# Nanobody changes against a bacterial glyoxalase-family protein

A tyrosine on one of the target's strands lay where the starting nanobody's CDR1 and CDR3 loops met, touched by both. The target was a bacterial glyoxalase/bleomycin resistance protein/dioxygenase. All structures and binding outcomes here were predicted, and none was measured.

Target: MGSPFTTSGALSWHELTSNHCEDSITFYGEVFGWEFKTIHLGHGPYHIIENQGVAIGGITPNPCPKQTSHWTGYITVEDVDSVAIKAKSLGGELLYGPEDIPRVGRFCWIKDPQGAIIAAISYLKSAVDDDNKTV

Starting nanobody: QVQLQESGGGLVQAGGSLRLSCAASRSTLLGFVVNWYRQPPGMQRELVATIGFEGVTDYADSVKGRFTISRDRARNTVYLQMNSLKPEDTGVYYCNARLSGGMLGGIGDYWGQGTQVTVSS

Backbone model:
């Protein structure tokens, strides 16, 4: 079994869109013992969630505070474009992408026919290898 | 990468109506929070209306009851219907689309070029 970043079908990243990021950090730090590493992007902070030194997800500000805070899962896939085509053919809707994320990989957001949201992602080899991880 | 183009601005007399359009290309707006901002002459840009990707709307107090933001999913377009216009509504109106997250927060926000609205007395 390889890492979740290279295992097709694995849930590899968990992203919280939060109305109150600092409160979320406090809550999940206490509940699960997670640690957080904040990086600063052009449009605001991103809080990487670490468990025992392993990045497992992130927390980002909710751009629409009237919408409820929520988690989004990211499923590792080999070919995001093929997955997007298949999802549409089965009644899903693309909310975003497929699109490249610089230095990370390629992803899309999918709304399934029942209204639930999941993301599919394919990571760049360099983003998975430990020799260039600085973000 | 989404590109936004506003249209529908113009000169209108007080009490009149305009409908602004924000059409997107190169990507769907379905997963975006879309905002309308305006910049009155000599003032800073201010948020006017917001529509979330699940349809939740919010408005600045100065426009509540007069402006309506809406989304046409088939045309990949967001509208701002502006009724009962006042001279104070004069300014350049900008469409903004924001997708927070997007894995490591790599997706920023996008702005249109703006469309002029002028309300005369």
């Amino acid at each position: 079994m390889g890492s979740p970043f290279t295992t097709s079908g694995a849930l590899s990243w968990h992203e919280l869109t939060s109305n109150h990021c600092e409160d979320s950090i406090t809550f999940y730090g206490e509940v699960f013992g997670w640690e957080f590493k904040t990086i600063h992007l052009g449009h605001g902070p991103y809080h990487i969630i670490e468990n025992q030194g392993v990045a497992i997800g992130g927390i980002t500000p909710n751009p629409c505070p009237k919408q409820t805070s929520h988690w989004t899962g990211y499923i590792t896939v080999e070919d995001v474009d093929s997955v997007a085509i298949k999802a549409k053919s089965l009644g899903g809707e693309l909310l975003y992408g497929p699109e490249d994320i610089p230095r990370v990989g390629r992803f899309c957001w999918i709304k399934d026919p029942q209204g639930a949201i999941i993301a599919a992602i394919s990571y760049l080899k360099s983003a998975v290898d430990d020799d260039n991880k600085t973000v | 990468q989404v590109q936004l183009q506003e249209s529908g601005g113009g000169l209108v007399q007080a009490g009149g109506s305009l409908r602004l359009s924000c059409a997107a290309s190169r990507s769907t707006l379905l997963g975006f929070v879309v905002n309308w901002y305006r910049q009155p002459p000599g003032m800073q840009r201010e948020l006017v209306a917001t529509i979330g990707f699940e349809g939740v709307t919010d408005y600045a107090d100065s426009v509540k009851g007069r402006f309506t933001i809406s989304r046409d999913r088939a045309r990949n377009t967001v509208y701002l219907q502006m009724n009962s216009l006042k001279p104070e509504d004069t300014g350049v109106y900008y469409c903004n689309a924001r997708l927070s997250g997007g894995m490591l927060g790599g997706i920023g926000d996008y702005w249109g070029q703006g469309t002029q609205v002028t309300v005369s007395s």

Numbering runs sequentially along each chain rather than by an antibody scheme. Every change was made in the binder, on the baseline, meaning the best design up to that point.

## Trial 1

With Ser27Ile, Leu104Val and Gly105Gln, predicted binding was compromised. Ile27 in CDR1 only grazed the target. In CDR3, Leu104 had lain against the target's Tyr46 and Val104, whereas the shorter valine met its Ile101 and Phe107. Gln105 hydrogen-bonded to target Thr60 but gave up glycine's backbone bond to His43. No single change could be blamed, and the starting design remained the baseline.

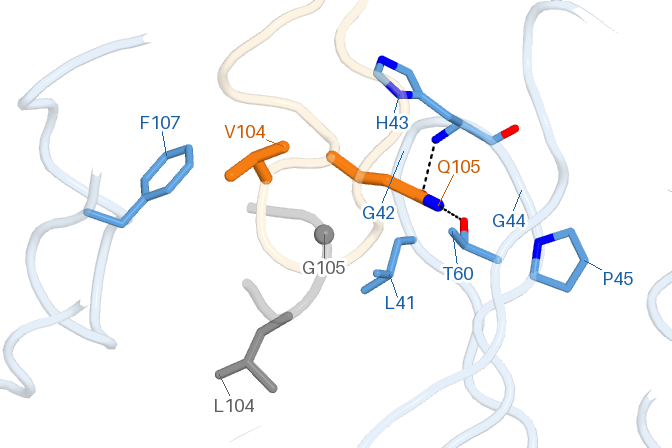
Leu104Val and Gly105Gln near target His43, Thr60 and Phe107, with old side chains gray, new ones orange and target residues blue. Throughout, dashed lines are the polar contacts of just the one model drawn; the text goes by what most predictions agree on, which may be fewer bonds.

## Trial 2

The Gly52Val variant was predicted to bind more weakly than the baseline. This CDR2 glycine had only brushed the target's Cys64 and Gln67. Valine pressed against Cys64, but binder Val33 lost that contact and binder Phe53 lost its backbone bond to Gln67. The added bulk probably displaced its neighbours, and it was dropped.

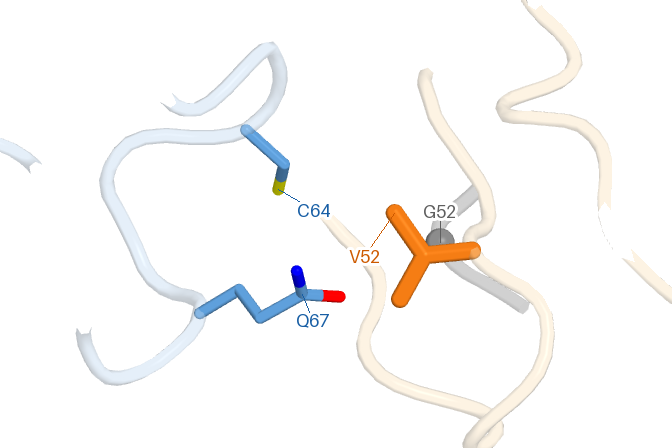
Gly52Val beside target Cys64 and Gln67.

## Trial 3

After Phe53Val, Leu99Phe and Leu104Tyr, the modelled interface was plausibly more stable. Val53 in CDR2 kept the backbone bond to target Gln67 while shedding the ring's packing against Gln67 and Ile117. In CDR3, Phe99 retained leucine's contacts with the target's Tyr96 and Trp109 and added Phe107, plausibly a better fit for this aromatic patch. Tyr104 lost a backbone bond to target Tyr46 but reached further, to Ile39, Ile48 and Val135. The contributions could not be separated, and all three entered the baseline.

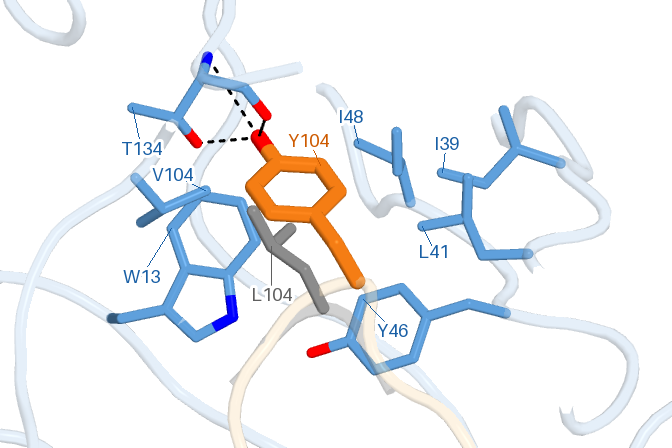
Leu104Tyr among target Ile39, Tyr46, Ile48 and Val104.

## Trial 4

Carrying Gly31Ser, Ser100Tyr and Gly102Asp, the binder was severely impaired in predicted binding. The original residues had all made hydrogen bonds to the target: Gly31 in CDR1 to Leu95, Ser100 in CDR3 to Thr60 and Pro61, and Gly102 to Glu15 and Tyr74. Crowding or an acid near Glu15 might have hurt, but the variant could not be placed reliably enough to tell. It was discarded.

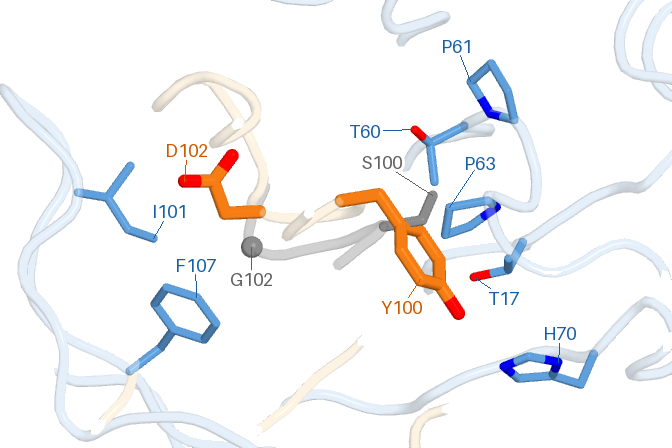
Ser100Tyr and Gly102Asp with target Thr60, Pro61, Pro63 and Phe107.

## Trial 5

When Gly102Ser was applied alone, contact with the target was expected to weaken. Serine touched target Phe107 but lost glycine's backbone bonds to Glu15 and Tyr74, although binder Gly101 took over the latter. Even a small side chain seemed to disturb this backbone, so glycine stayed.

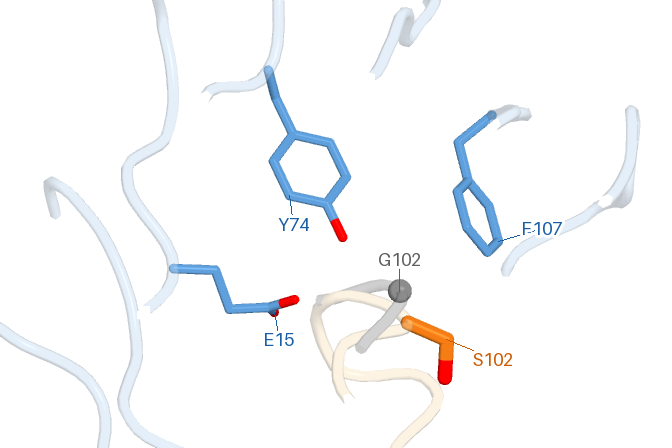
Gly102Ser near target Glu15, Tyr74 and Phe107.

## Trial 6

When Gly31Ser, Glu54Gly and Ser100Glu were introduced, predicted binding declined sharply. Ser31 still bonded to the target's Leu95 backbone, but glycine's backbone-to-backbone pairing was gone. Gly54 in CDR2 forfeited a salt bridge to target Lys111. Glu100 traded serine's bonds with target Thr60 and Pro61 for one with His70. Any of these losses could have mattered, and none of the changes was kept.

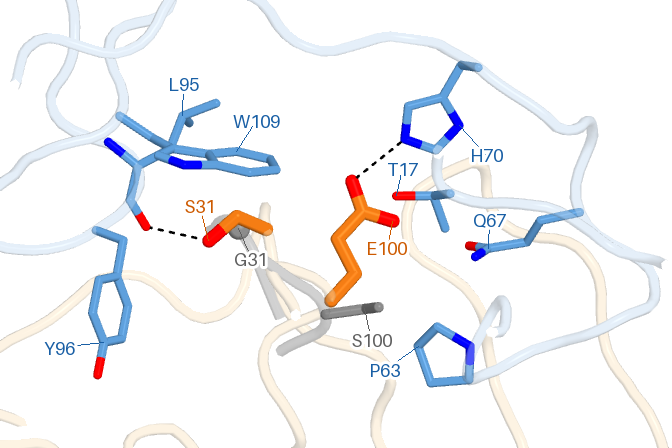
Ser100Glu and Gly31Ser with target Pro63, His70, Leu95 and Trp109.

## Trial 7

With Tyr104Leu, which restored the original residue, predicted binding improved. Tyrosine had faced the target's Ile39, Tyr46 and Ile48; leucine now settled against its Tyr96, Ile101 and Phe107. Binder Gly105 and Gly106 gained backbone pairings with target His43 and Pro45, suggesting that the smaller side chain let CDR3 seat better. This became the baseline, and it implied that the gain in trial 3 came from Val53, Phe99 or both.

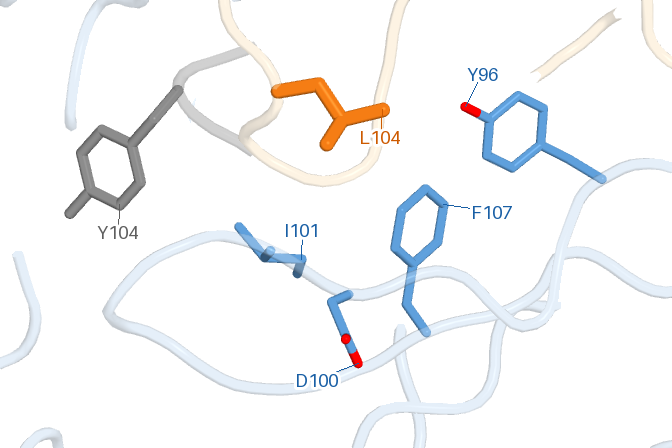
Tyr104Leu beside target Tyr96, Ile101 and Phe107.

## Trial 8

The Gly31Val variant bound far more weakly than the baseline in the prediction. Valine packed against the target's Leu95, Tyr96 and Trp109, but the backbone pairing with Leu95 vanished. The binder shifted, and its Thr28 lost its bond to target Leu94. A branched side chain probably kept CDR1 from lying close to this strand, and it was rejected.

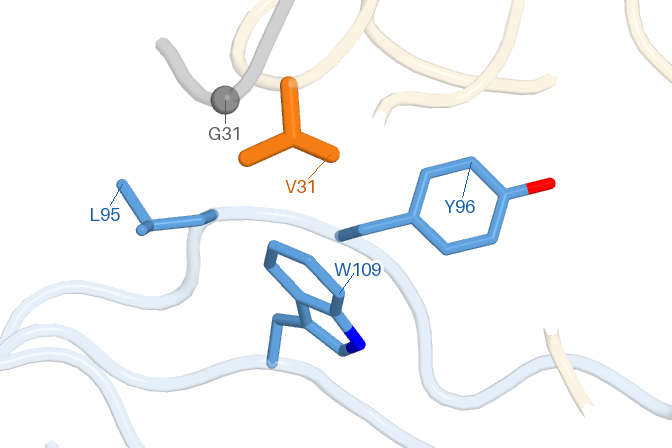
Gly31Val against target Leu95, Tyr96 and Trp109.

## Trial 9

After Gly106Ser, the modelled interface was plausibly less stable. Glycine had paired with the backbone of target Pro45, whereas serine merely skimmed Leu41, His43 and Ile101. Binder Leu104 also lost target Tyr96. This stretch of CDR3 may have needed glycine's conformational freedom, and the baseline stood.

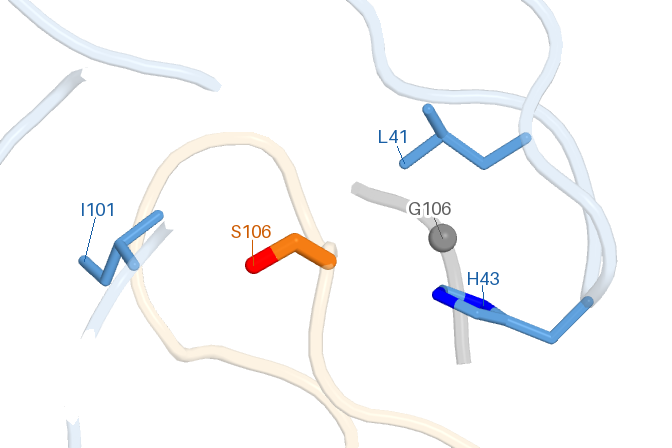
Gly106Ser near target Leu41, His43 and Ile101.

## Trial 10

Carrying Phe32Ile, the binder was greatly impaired in predicted binding. Both residues packed against target Tyr96, so the direct contact did not explain the drop. Nearby, however, binder Thr28 lost its bond to target Leu94, and binder Leu30 left target Glu93 and Leu95. The flat ring may have supported the shape of CDR1, and it was retained.

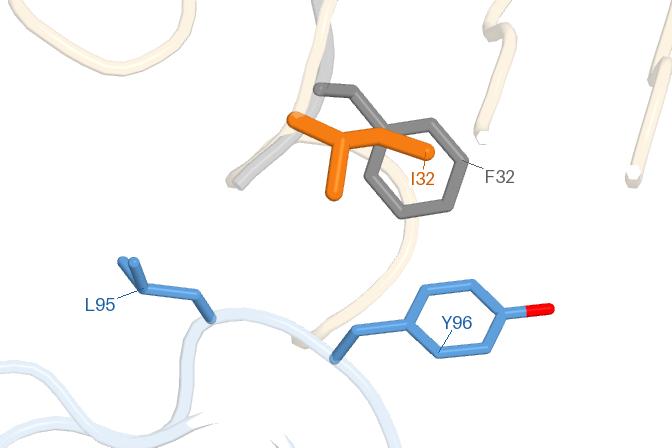
Phe32Ile beside target Leu95 and Tyr96.

## Trial 11

When Gly108Phe was applied, predicted binding persisted about unchanged. This CDR3 glycine had scarcely reached target His43, and the new ring rested against it with no other contacts altered. The position apparently had room for bulk but gained little from it, so the change was not adopted.

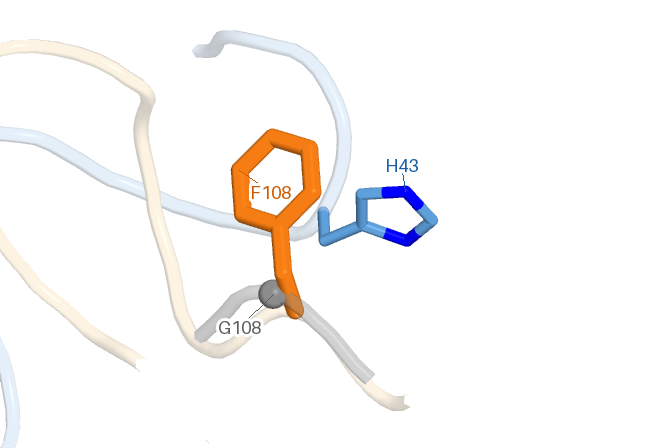
Gly108Phe next to target His43.

## Trial 12

When Phe99Tyr was introduced, predicted binding declined. Phenylalanine had touched the target's Tyr96, Phe107 and Trp109, while tyrosine kept only Tyr96. A hydroxyl needs both space and a polar partner, which this aromatic patch probably did not offer. Phe99 stayed.

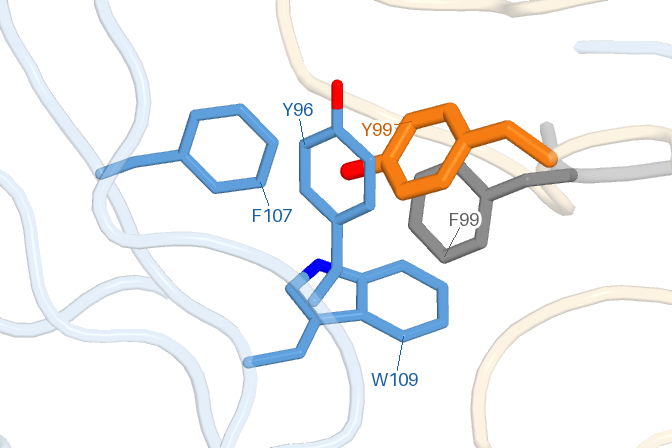
Phe99Tyr with target Tyr96, Phe107 and Trp109.

## Trial 13

With Gly31Thr, predicted binding was badly compromised. Threonine lost the backbone pairing with target Leu95 and made only glancing contact there and at Tyr96. The binder shifted, and its Thr28 again left target Leu94. Since polar threonine fared like nonpolar valine, size or branching was the likelier problem. The baseline was kept.

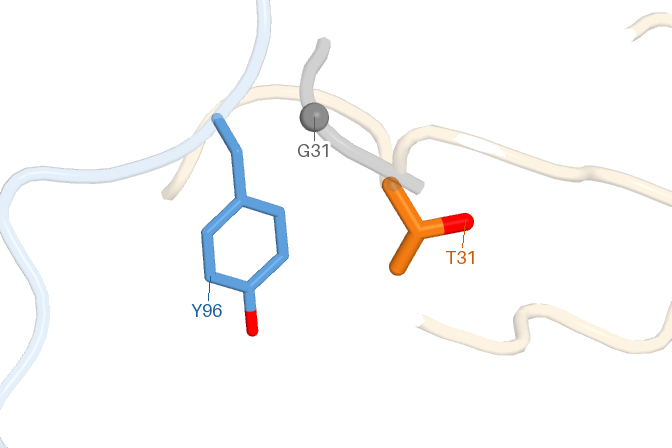
Gly31Thr near target Tyr96.

## Trial 14

The variant with Gly31Ser, Arg98Gln and Gly105Thr was predicted to bind far more weakly than the baseline. Ser31 again replaced the backbone pairing at target Leu95 with a different hydrogen bond. Gln98 in CDR3 leaned on target Pro63, which arginine had hardly touched. Thr105 met the target's Ile101 and Phe107 but lost the pairing with His43, and the binder moved. The result matched other replacements of Gly31 without isolating serine's effect, and the set was dropped.

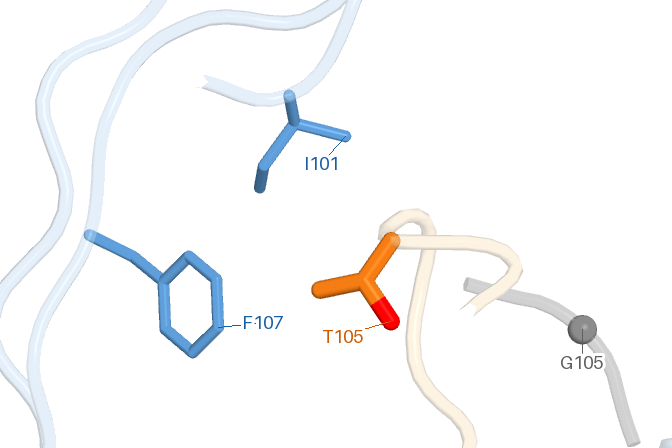
Gly105Thr beside target Ile101 and Phe107.

## Trial 15

After Thr28Val, Val56Ile and Met103Phe, the modelled interface was plausibly less stable. Val28 in CDR1 lacked a hydroxyl and lost the bond to the target's Leu94 backbone. Ile56 in CDR2 added target Gln67 to its contact with Lys66. Phe103 in CDR3 kept the target's Trp13, Val104 and Glu15 but exchanged Tyr46 and Ile101 for Tyr74 and Ile121. The binder shifted, and its Ser100 lost its bonds to target Thr60 and Pro61. The cause could not be assigned, and nothing was carried forward.

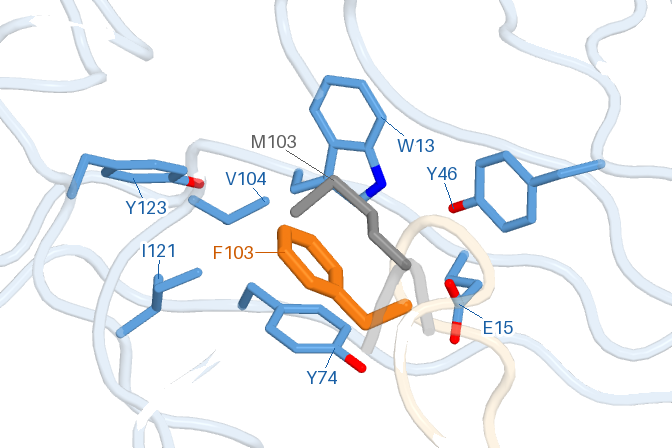
Met103Phe among target Trp13, Glu15, Tyr74, Val104 and Ile121.

## Trial 16

Carrying Gly105Ala, the binder was impaired in predicted binding. The methyl group touched target Ile101, but the backbone pairing with His43 disappeared, along with binder Ser100's bond to target Thr60. Glutamine and threonine here had also lost the His43 bond, suggesting that it depended on glycine. The change was not kept.

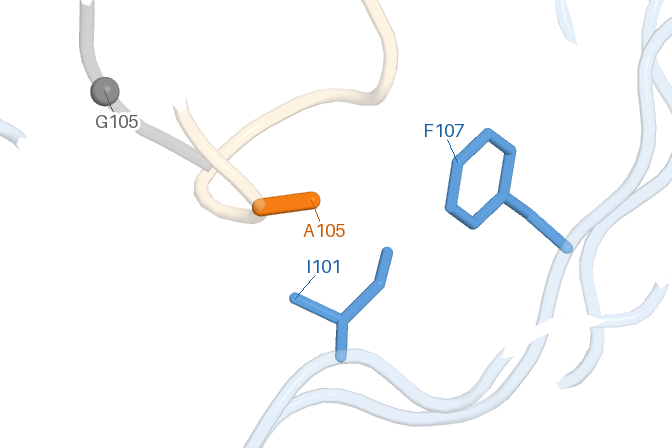
Gly105Ala near target Ile101 and Phe107.

## The resulting design

The best design was that of trial 7, which differed from the start only by Phe53Val and Leu99Phe. It was predicted to bind far better, with a confidently modelled interface.

Final nanobody: QVQLQESGGGLVQAGGSLRLSCAASRSTLLGFVVNWYRQPPGMQRELVATIGVEGVTDYADSVKGRFTISRDRARNTVYLQMNSLKPEDTGVYYCNARFSGGMLGGIGDYWGQGTQVTVSS

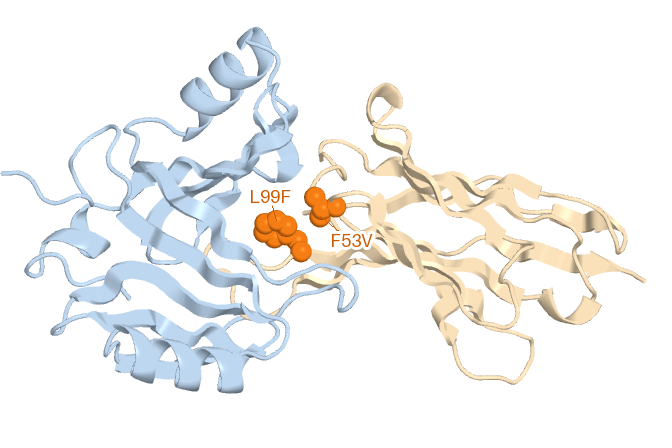
The final complex, with the target pale blue, the binder pale orange and side chains that differ from the start as orange spheres.

## What this target wants

The predictions favored close backbone contact around a few well-fitted hydrophobic side chains. In CDR1, they favored Gly31 paired with target Leu95 and a phenylalanine ring at position 32 against target Tyr96. In CDR3, they favored Phe99 over tyrosine for the target's Tyr96, Phe107 and Trp109, and leucine over tyrosine at 104. Glycines at 102, 105 and 106 kept backbone bonds to the target's Glu15, Tyr74, His43 and Pro45.

Small hydroxyl side chains at binder positions 28 and 100, Met103 against target Trp13, Glu54 opposite target Lys111, and Val53 also belonged to the favored interface, although none was tested alone.

The clearest thing to avoid was a side chain on a glycine that bonded through its backbone, above all Gly31, since new packing did not make up for the lost bonds in these predictions. Valine at 52 and isoleucine at 32 were also disfavored, while bulk at 108 was tolerated without predicted benefit.